# Side-chain replacements in a minibinder against a Flammeovirga outer membrane protein beta-barrel domain-containing protein

Target sequence: MKKLLFSVIFLISFYTTISAQTTKRFNYAKQPTGMTLGAYVGDESQFKVGVFSHYVYFSFSSNFASTDGNYTNADLTGGASIQDKGKYGITQYNLGPAIPLFNKEFYGIYIVPQGTYSRKFNILDDGTNKYKGDVVGEWGGAVDLMYVDHSGFTIQLGGSSVSGINIGAGYSF

Starting binder sequence: SARRRLIAAIPHTAVIILMLKLMADNFQDDIDSGKGDDETKALVRFLRAERRRNKRKKRRMIRELLA

This is the structural model for those sequences.
């Protein structure tokens, strides 16, 4: 975890440095730079926002679950009054290369294998308040297909081992 | 033209700024609950610093657009 965390910090810093250097391109489908908005469709659907540049894709997704506070040992003493109704909060980070699969005159298709890290917490309910359970991290994988046409219009479709099927749209420039 | 590329690049940087905030807030929750270790604190400091860096980049792009 610790060495991997510093590697992720380095990659994020690298991406944010290079992504601001968008330049003139003849065909937006050949070296796509842009952004996407989308959703994972699953048990708890997530909104997804992503960016791509220099053949790297990076995205964040969450169901933005809110709670009234963290669950504590004092809360556990009333165990019969606290219910797990199967709801949870989730955030997921996704990172991977956008690999050219096809480059045609008017569009490009990219395969985007990704490493994923998700953070889940159960939502516990005592009838009055909702509490955040312990956050559990999970590594996973994803594969997306990304269509980018010559005008910059972008469509994304794929699946995550943790978060399920995703669909999105965006703009490349 | 360079003006059109700046118009597109500014929203792209704004999305990065948003994503860095969301990531930092997500890990800040661990720190607030007493479950964050030193690596978690370092990550949050990094994400916030990177967010500030990208906000400065966005301001420079806006100045170039308006010049």
């Amino acid at each position: 975890m610790k060495k991997l965390l510093f590697s992720v910090i380095f990659l994020i810093s690298f991406y944010t440095t290079i992504s601001a250097q968008t330049t003139k391109r003849f065909n937006y489908a050949k070296q796509p730079t842009g952004m996407t908005l989308g959703a994972y469709v699953g048990d708890e659907s997530q909104f997804k926002v992503g960016v791509f540049s220099h053949y790297v894709y990076f995205s964040f997704s969450s169901n933005f679950a809110s709670t009234d506070g963290n669950y504590t040992n004092a809360d556990l003493t009333g165990g019969a009054s606290i219910q797990d109704k199967g709801k949870y909060g989730i955030t997921q980070y996704n990172l991977g290369p956008a690999i050219p699969l096809f480059n045609k005159e008017f569009y490009g298709i990219y395969i985007v294998p990704q490493g994923t890290y998700s953070r889940k917490f159960n939502i516990l309910d005592d009838g009055t308040n909702k509490y955040k359970g312990d956050v559990v991290g999970e590594w996973g994988g994803a594969v997306d297909l990304m269509y980018v046409d010559h005008s910059g219009f972008t469509i994304q479709l794929g699946g995550s081992s943790v978060s399920g099927i995703n669909i999105g749209a965006g703009y490349s420039f | 033209s360079a003006r059109r590329r700046l118009i597109a690049a500014i929203p792209h940087t704004a999305v990065i700024i948003l994503m860095l905030k969301l990531m930092a807030d997500n890990f800040q929750d661990d720190i607030d609950s007493g479950k964050g270790d030193d690596e978690t604190k370092a990550l949050v400091r990094f994400l916030r610093a990177e967010r500030r860096r990208n906000k400065r980049k966005k301001r420079r792009m806006i100045r170039e657009l308006l010049a």

All structures and outcomes described here are computed predictions, and none is a laboratory measurement.

## Phe46Met

Bearing Phe46Met, the binder is predicted to bind about as strongly as the starting design. In binder helix 2, Phe46 rests against Ile9, Ile12 and Ser13 of a target helix, whereas methionine keeps only Ile9. Binder Met23 gains contact with target Ile12, which may offset this and a few losses elsewhere. The starting sequence remains the working design.

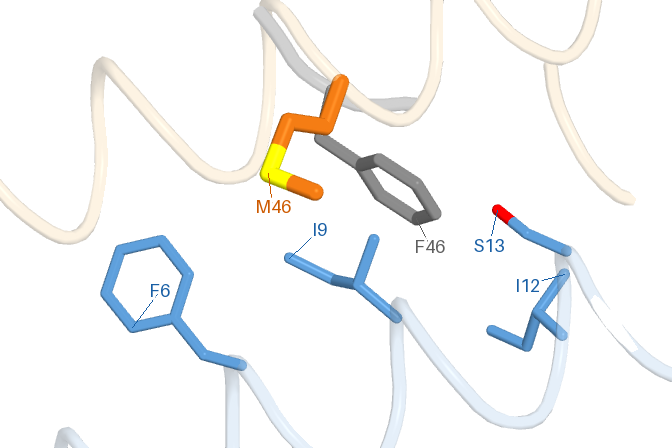
Phe46Met beside target Phe6, Ile9, Ile12 and Ser13, with the old side chain gray, the new one orange and target residues blue. Each close-up shows one of several predicted models, with close polar atoms joined by dashes; the discussion ignores those that don't recur across predictions.

## Phe27Glu

Predicted binding by the Phe27Glu variant falls far below that of the working design. Phe27, in binder helix 1, lies against target Tyr93 and Arg119. Glutamate could in principle pair with the arginine, but the variant has no reliable modelled placement. The site probably favors a broad nonpolar surface over another charge, and Phe27 stays.

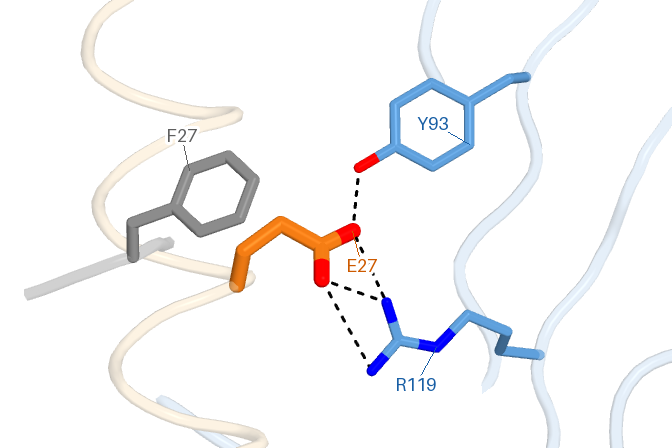
Phe27Glu with target Tyr93 and Arg119.

## Asn26Trp + Asn54Leu

The modelled interface after Asn26Trp + Asn54Leu is plausibly less stable. Asn26, in binder helix 1, hydrogen-bonds to Thr91, Tyr93 and Arg119 on the target's strands, while Asn54 in helix 2 only grazes target Thr16. The variant's position on the target is uncertain. A bulky indole disrupting the polar network is the likelier cause, although neither replacement is tested alone. Both are dropped.

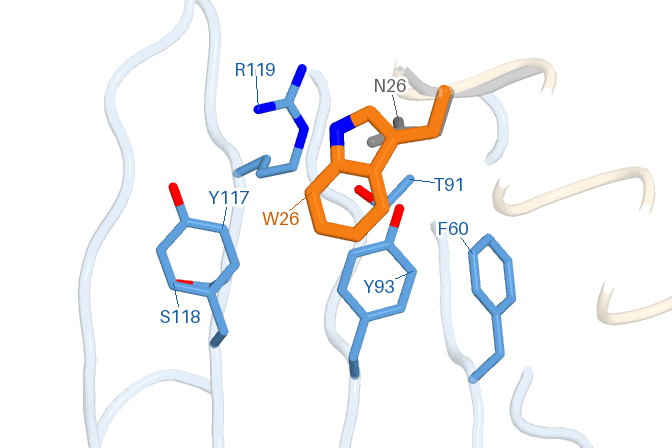
Asn26Trp, laid onto the earlier design's pose, near target Phe60, Thr91, Tyr93 and Arg119.

## Leu43Phe

With Leu43Phe, predicted binding is essentially unaffected. Leu43, in binder helix 2, contacts target Leu5 and Ile9, and the larger ring also reaches Val8 and Ile12 on the same target helix. This nonpolar surface accommodates the added bulk without evident benefit, so the replacement is not kept.

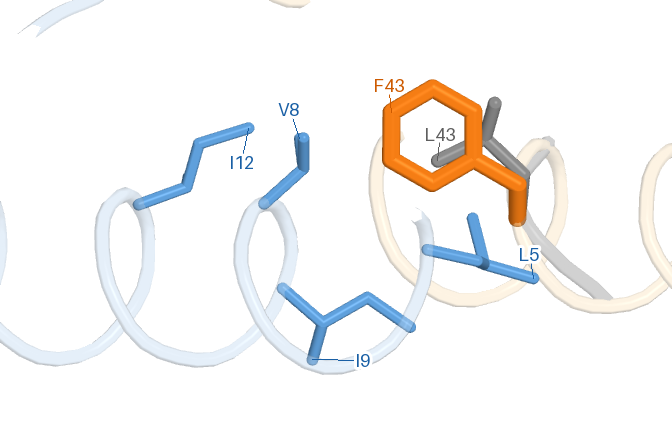
Leu43Phe with target Leu5, Val8, Ile9 and Ile12, the old binder laid onto the new pose.

## Ala8Leu

Carrying Ala8Leu, the binder is expected to bind less strongly. The methyl group of Ala8, in binder helix 1, sits against target Phe173. Leucine is chemically compatible with an aromatic ring, yet no dependable pose emerges, suggesting too little room for a branched side chain. Ala8 is retained.

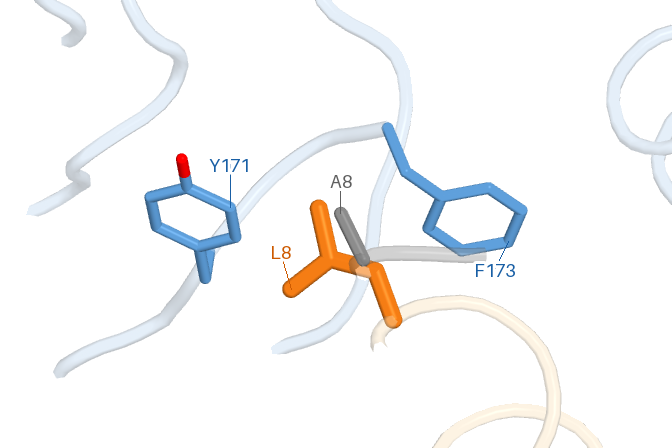
Ala8Leu near target Tyr171 and Phe173.

## Ile16His

Computed binding by the Ile16His variant trails that of the working design by a wide margin. Ile16, in binder helix 1, touches both Tyr15 on a target helix and Val51 on a target strand. The histidine variant cannot be placed with confidence, perhaps because a polar ring is costly to bury between these groups. Ile16 stays.

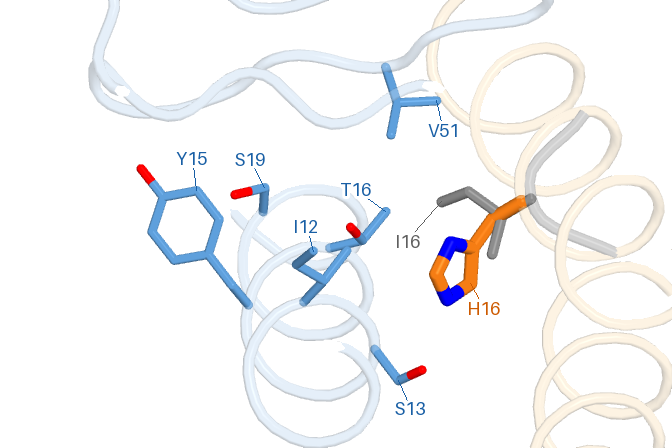
Ile16His among target Ile12, Tyr15, Thr16 and Val51.

## Asp30Gln

After Asp30Gln, the interface is predicted to be less stable. Asp30, late in binder helix 1, forms a salt bridge with target Arg119. Neutral glutamine cannot supply that charge pairing, which may explain why the variant lacks a well-defined pose. Asp30 is retained.

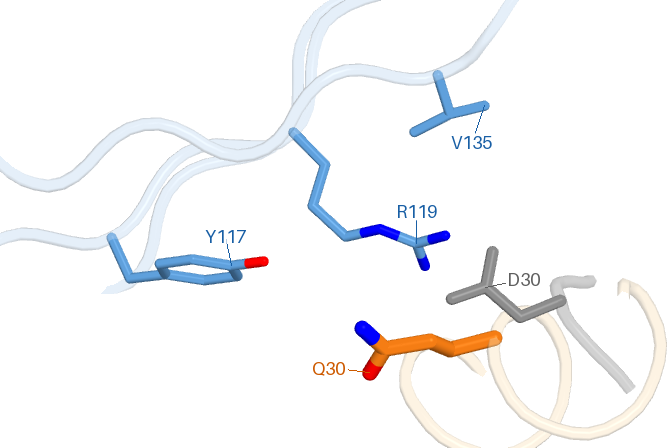
Asp30Gln near target Tyr117, Arg119 and Val135.

## Asn26Tyr + Glu50Tyr

If Asn26Tyr + Glu50Tyr were made, binding is predicted to be severely compromised. Binder Asn26 hydrogen-bonds to target Thr91, Tyr93 and Arg119, and Glu50 in binder helix 2 to target Thr16. Both polar contacts are exchanged for large rings, and no trustworthy complex results. This is consistent with limited space at position 26, but either replacement could be responsible. Neither is kept.

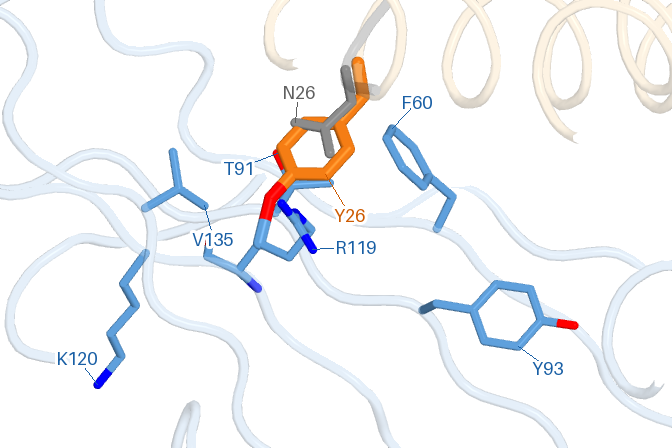
Asn26Tyr near target Phe60, Thr91, Tyr93 and Arg119.

## Lys35Leu + Leu47Ile

With Lys35Leu + Leu47Ile, the binder is predicted to hold the target less strongly. Lys35, in the loop between the binder's helices, forms a salt bridge with target Asp134, while Leu47 in helix 2 scarcely reaches target Ile12. The variant's pose is unresolved. Losing the charge pair is a plausible cause, though beta-branched isoleucine may also suit the helix less well. The pair is discarded.

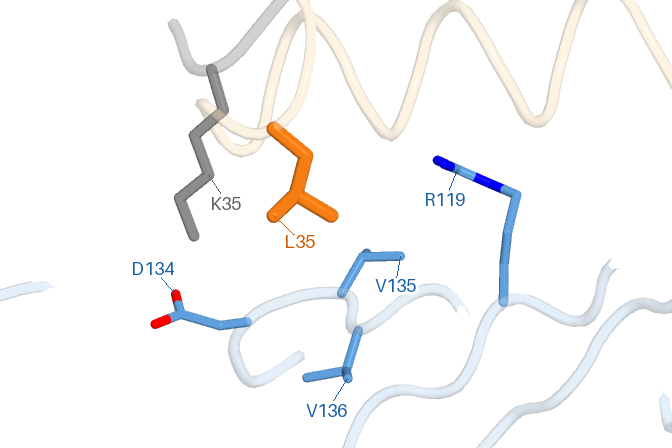
Lys35Leu, laid onto the earlier design's pose, near target Arg119, Asp134 and Val135.

## His12Asn + Glu39Arg

Predicted binding by the His12Asn + Glu39Arg variant is much weaker than that of the working design. His12, in binder helix 1, nestles among target Ser19, Gly34, Val51 and Phe173 and hydrogen-bonds to the Gly34 backbone. Glu39, in helix 2, touches target Lys2 and Leu5. No reliable arrangement is found for the variant. Asparagine may underfill the first site and arginine may repel Lys2, but these effects cannot be separated. Neither replacement is kept.

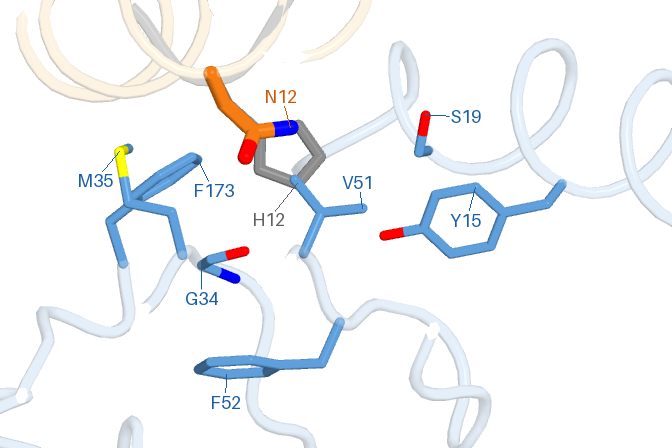
His12Asn, laid onto the earlier design's pose, among target Ser19, Gly34, Val51 and Phe173.

## Arg53Lys + Asn54Lys

The modelled interface after Arg53Lys + Asn54Lys is plausibly far less stable. In binder helix 2, Arg53 hydrogen-bonds to target Thr17, and Asn54 brushes target Thr16. The variant has no convincing placement. Lysine may not reproduce the arginine's hydrogen bond, but such sparse contacts do not explain so large a decline. The working design is unchanged.

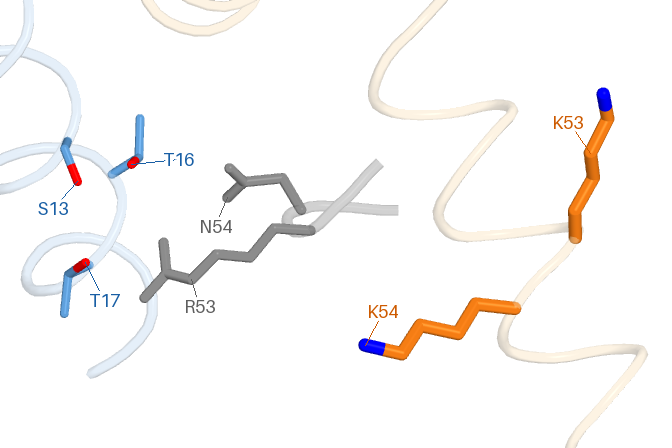
Arg53Lys + Asn54Lys, laid onto the earlier design's pose, beside target Ser13, Thr16 and Thr17.

## His12Tyr + Leu43Gly

With His12Tyr + Leu43Gly, binding is expected to improve. Binder Tyr12 retains contact with target Gly34, Val51 and Phe173 and adds Thr33 and Met35, while giving up Ser19 and the backbone hydrogen bond. Gly43 makes no persistent target contact, and neighboring helix 2 residues lose some of theirs. In helix 1, Val15 gains target Met35 and Phe27 gains target Leu5.

The larger ring may cover the target's strands more fully, but the benefit cannot be assigned to either replacement alone. Both enter the working design.

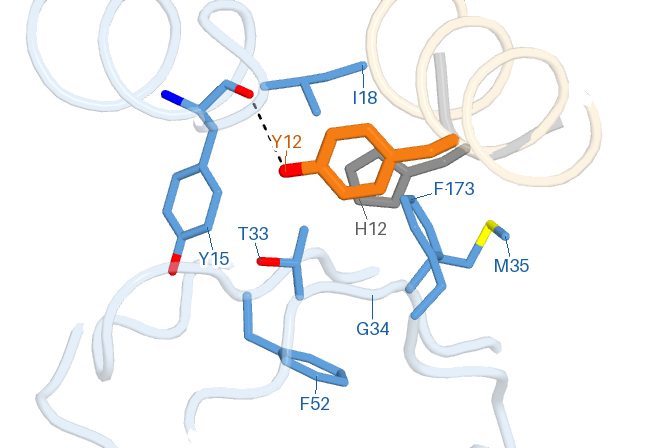
His12Tyr with target Thr33, Gly34, Met35 and Phe173.

## Asn26Asp

Bearing Asn26Asp, the binder is predicted to bind more strongly than the working design. Binder Asp26 preserves the hydrogen bonds to target Thr91 and Tyr93 and turns the interaction with Arg119 into a salt bridge. Aspartate has nearly the shape of asparagine, so it probably adds a complementary charge without crowding the site. The replacement is carried forward, although two nonpolar contacts elsewhere lapse.

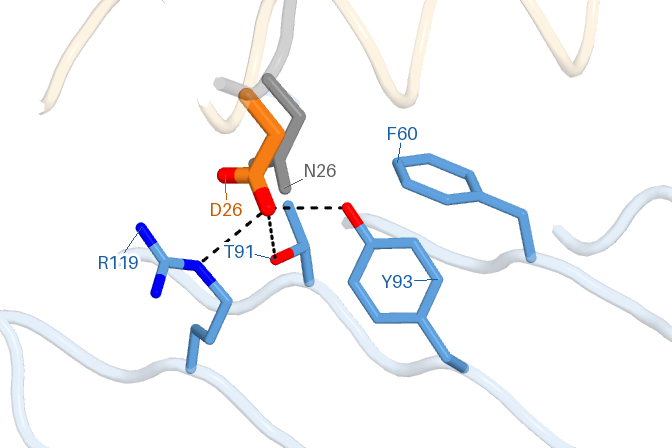
Asn26Asp with target Phe60, Thr91, Tyr93 and Arg119.

## Asp26Leu + Glu50Gln

Computed binding by the Asp26Leu + Glu50Gln variant lags far behind that of the working design, and its pose is uncertain. Leucine at binder position 26 can neither hydrogen-bond to target Thr91 and Tyr93 nor pair with Arg119. Binder Glu50, which now lies against target Phe10, undergoes a milder change. The lost polar network is the more likely cause, although it is not isolated. Both replacements are dropped.

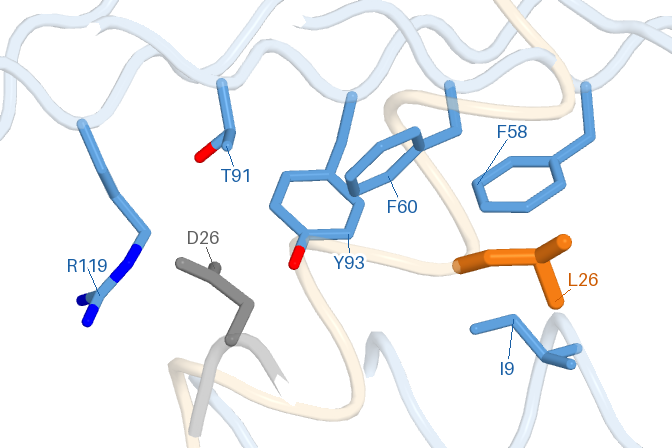
Asp26Leu, laid onto the earlier design's pose, near target Phe60, Thr91, Tyr93 and Arg119.

## Glu39Trp + Arg53Tyr

After Glu39Trp + Arg53Tyr, the computed interface is less stable. Binder Trp39 still touches target Lys2 but lacks the glutamate's hydrogen bond to the Lys3 backbone. Binder Arg53 only skims target Ser13 and Phe14, and Tyr53 finds no lasting partner. Binder Ile16 gains target Val51, but Asp26 loses its hydrogen bond to target Thr91. The rings apparently offer too little to offset the lost polar contacts, and neither is kept.

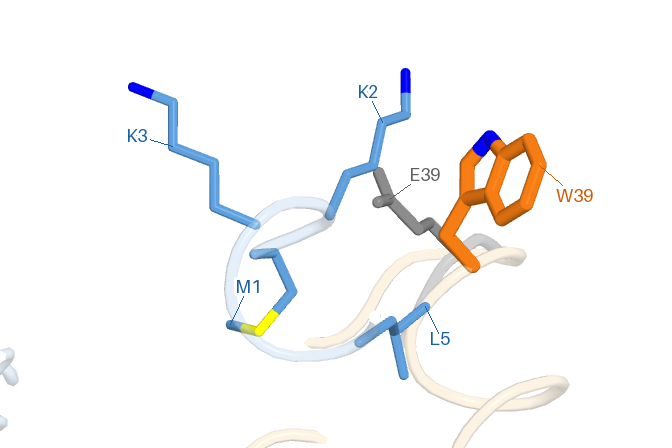
Glu39Trp beside target Met1, Lys2, Lys3 and Leu5.

## Asp26Gln

If Asp26Gln were made, predicted binding would be greatly weakened. Binder Gln26 still hydrogen-bonds to target Thr91 and Tyr93, but the salt bridge and packing with Arg119 disappear. This single replacement suggests that those hydrogen bonds are insufficient by themselves. Because neutral asparagine is tolerated earlier, the extra length of glutamine may matter alongside the missing charge. Asp26 stays.

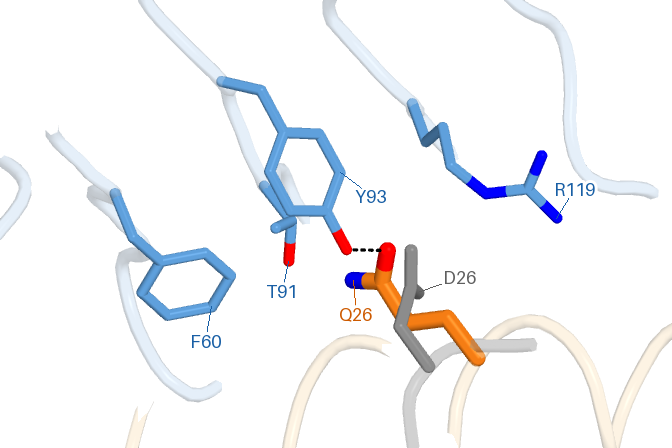
Asp26Gln with target Phe60, Thr91, Tyr93 and Arg119.

## Arg5His + Ala9Gln

Carrying Arg5His + Ala9Gln, the binder is predicted to bind more strongly. Early in binder helix 1, Arg5 hydrogen-bonds to the backbone of target Ser19, Ala20 and Thr22, whereas His5 simply rests against Thr22. Ala9 hardly reaches the target, but Gln9 hydrogen-bonds to the Ser19 backbone and contacts Ser19 and Phe173.

The pose also shifts. Binder Tyr12 gains a hydrogen bond to the target Tyr15 backbone and contact with Ser19, and binder Leu18 meets target Phe47. The improvement may reflect this overall reseating, and neither replacement can be credited alone. Both join the working design.

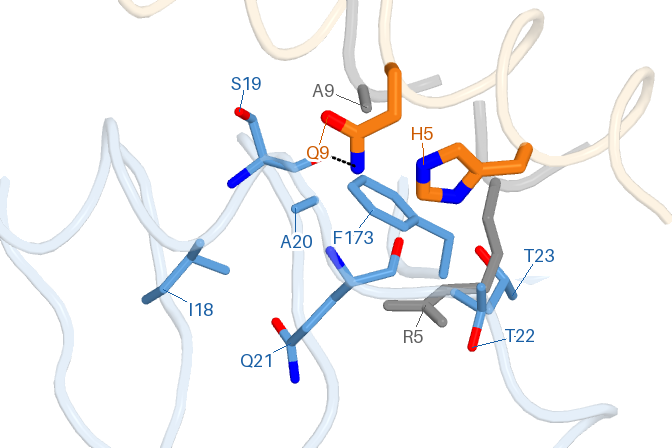
Arg5His + Ala9Gln near target Ser19, Ala20, Thr22 and Phe173.

## Ala8Gly + Leu22Phe

Predicted binding by the Ala8Gly + Leu22Phe variant resembles that of the working design. In binder helix 1, Gly8 loosens the contact with target Phe173, while Phe22 keeps the leucine's partners, target Phe47, Phe60 and Phe64, and adds Val49. Binder Arg4 and Lys57 gain hydrogen bonds, and Leu18 loses target Phe47. Gains and losses may cancel, or each replacement may be neutral. Neither is adopted.

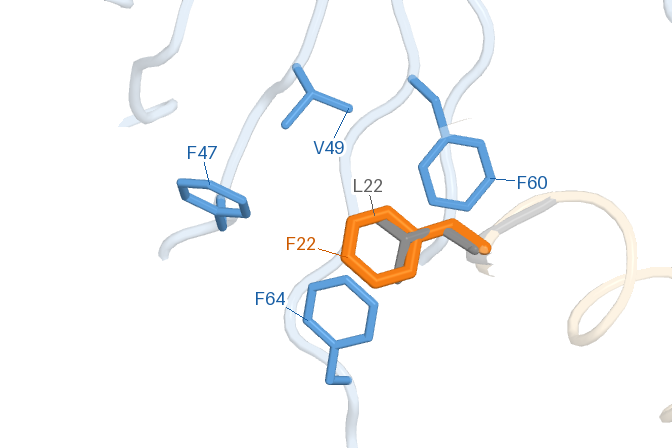
Leu22Phe among target Phe47, Val49, Phe60 and Phe64.

## Leu22Tyr

The modelled interface after Leu22Tyr is plausibly much less stable. Binder Tyr22 touches target Phe60 and Phe64 but not Phe47. Binder Leu18 also loses Phe47, Val15 shifts from target Met35 to Val51, and Tyr12 loses its backbone hydrogen bond. Since phenylalanine is accommodated here, albeit alongside Ala8Gly, the hydroxyl group is probably less welcome in this nonpolar cluster than the ring. Leu22 stays.

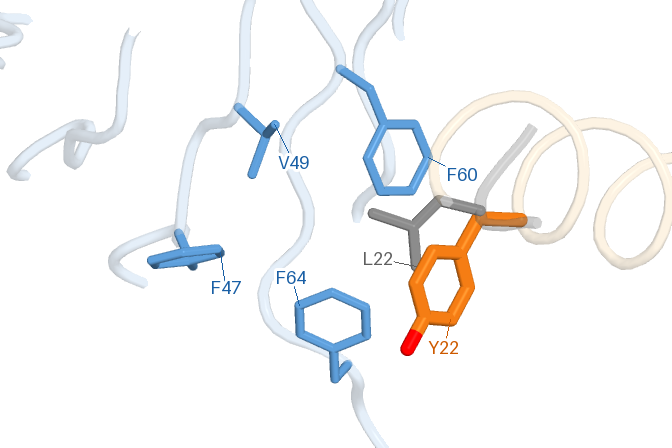
Leu22Tyr among target Phe47, Val49, Phe60 and Phe64.

## Final design and target preferences

The best design overall carries Arg5His + Ala9Gln + His12Tyr + Asn26Asp + Leu43Gly. It is predicted to bind far better than the starting design, with a confidently modelled interface.

Final binder sequence: SARRHLIAQIPYTAVIILMLKLMADDFQDDIDSGKGDDETKAGVRFLRAERRRNKRKKRRMIRELLA

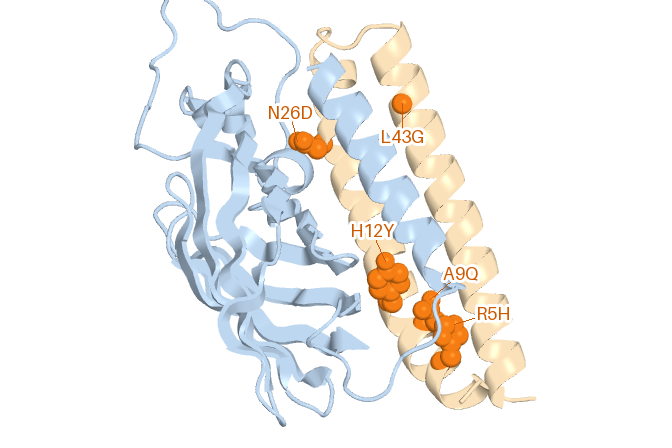
The whole final complex, with the target pale blue, the binder pale orange and side chains that differ from the start as orange spheres.

The predictions favor an interface carried mainly by binder helix 1. Near its start, they favor a small side chain at position 8 against target Phe173, His5 and Gln9 as a pair, and tyrosine at position 12 (tested together with Gly43) over target Gly34, Met35 and Val51. The middle calls for nonpolar side chains. Ile16 and Phe27 face the target helix, Leu22 meets the phenylalanine cluster, and Met19 and Met23, which are never varied, lie across the strands.

At the far end, the predictions favor complementary charge. Short, acidic Asp26 engages target Thr91, Tyr93 and Arg119, binder Asp30 also pairs with Arg119, and binder Asp29 and Lys35 pair with target Lys132 and Asp134, respectively. Helix 2 makes few final contacts and tolerates changes at positions 43 and 46, although every variant altering its polar residues fares worse.

The predictions disfavor added bulk at position 8, polar groups at 16, 22 or 27, larger or nonpolar side chains at 26, and removal of the acidic charge at 26 or 30.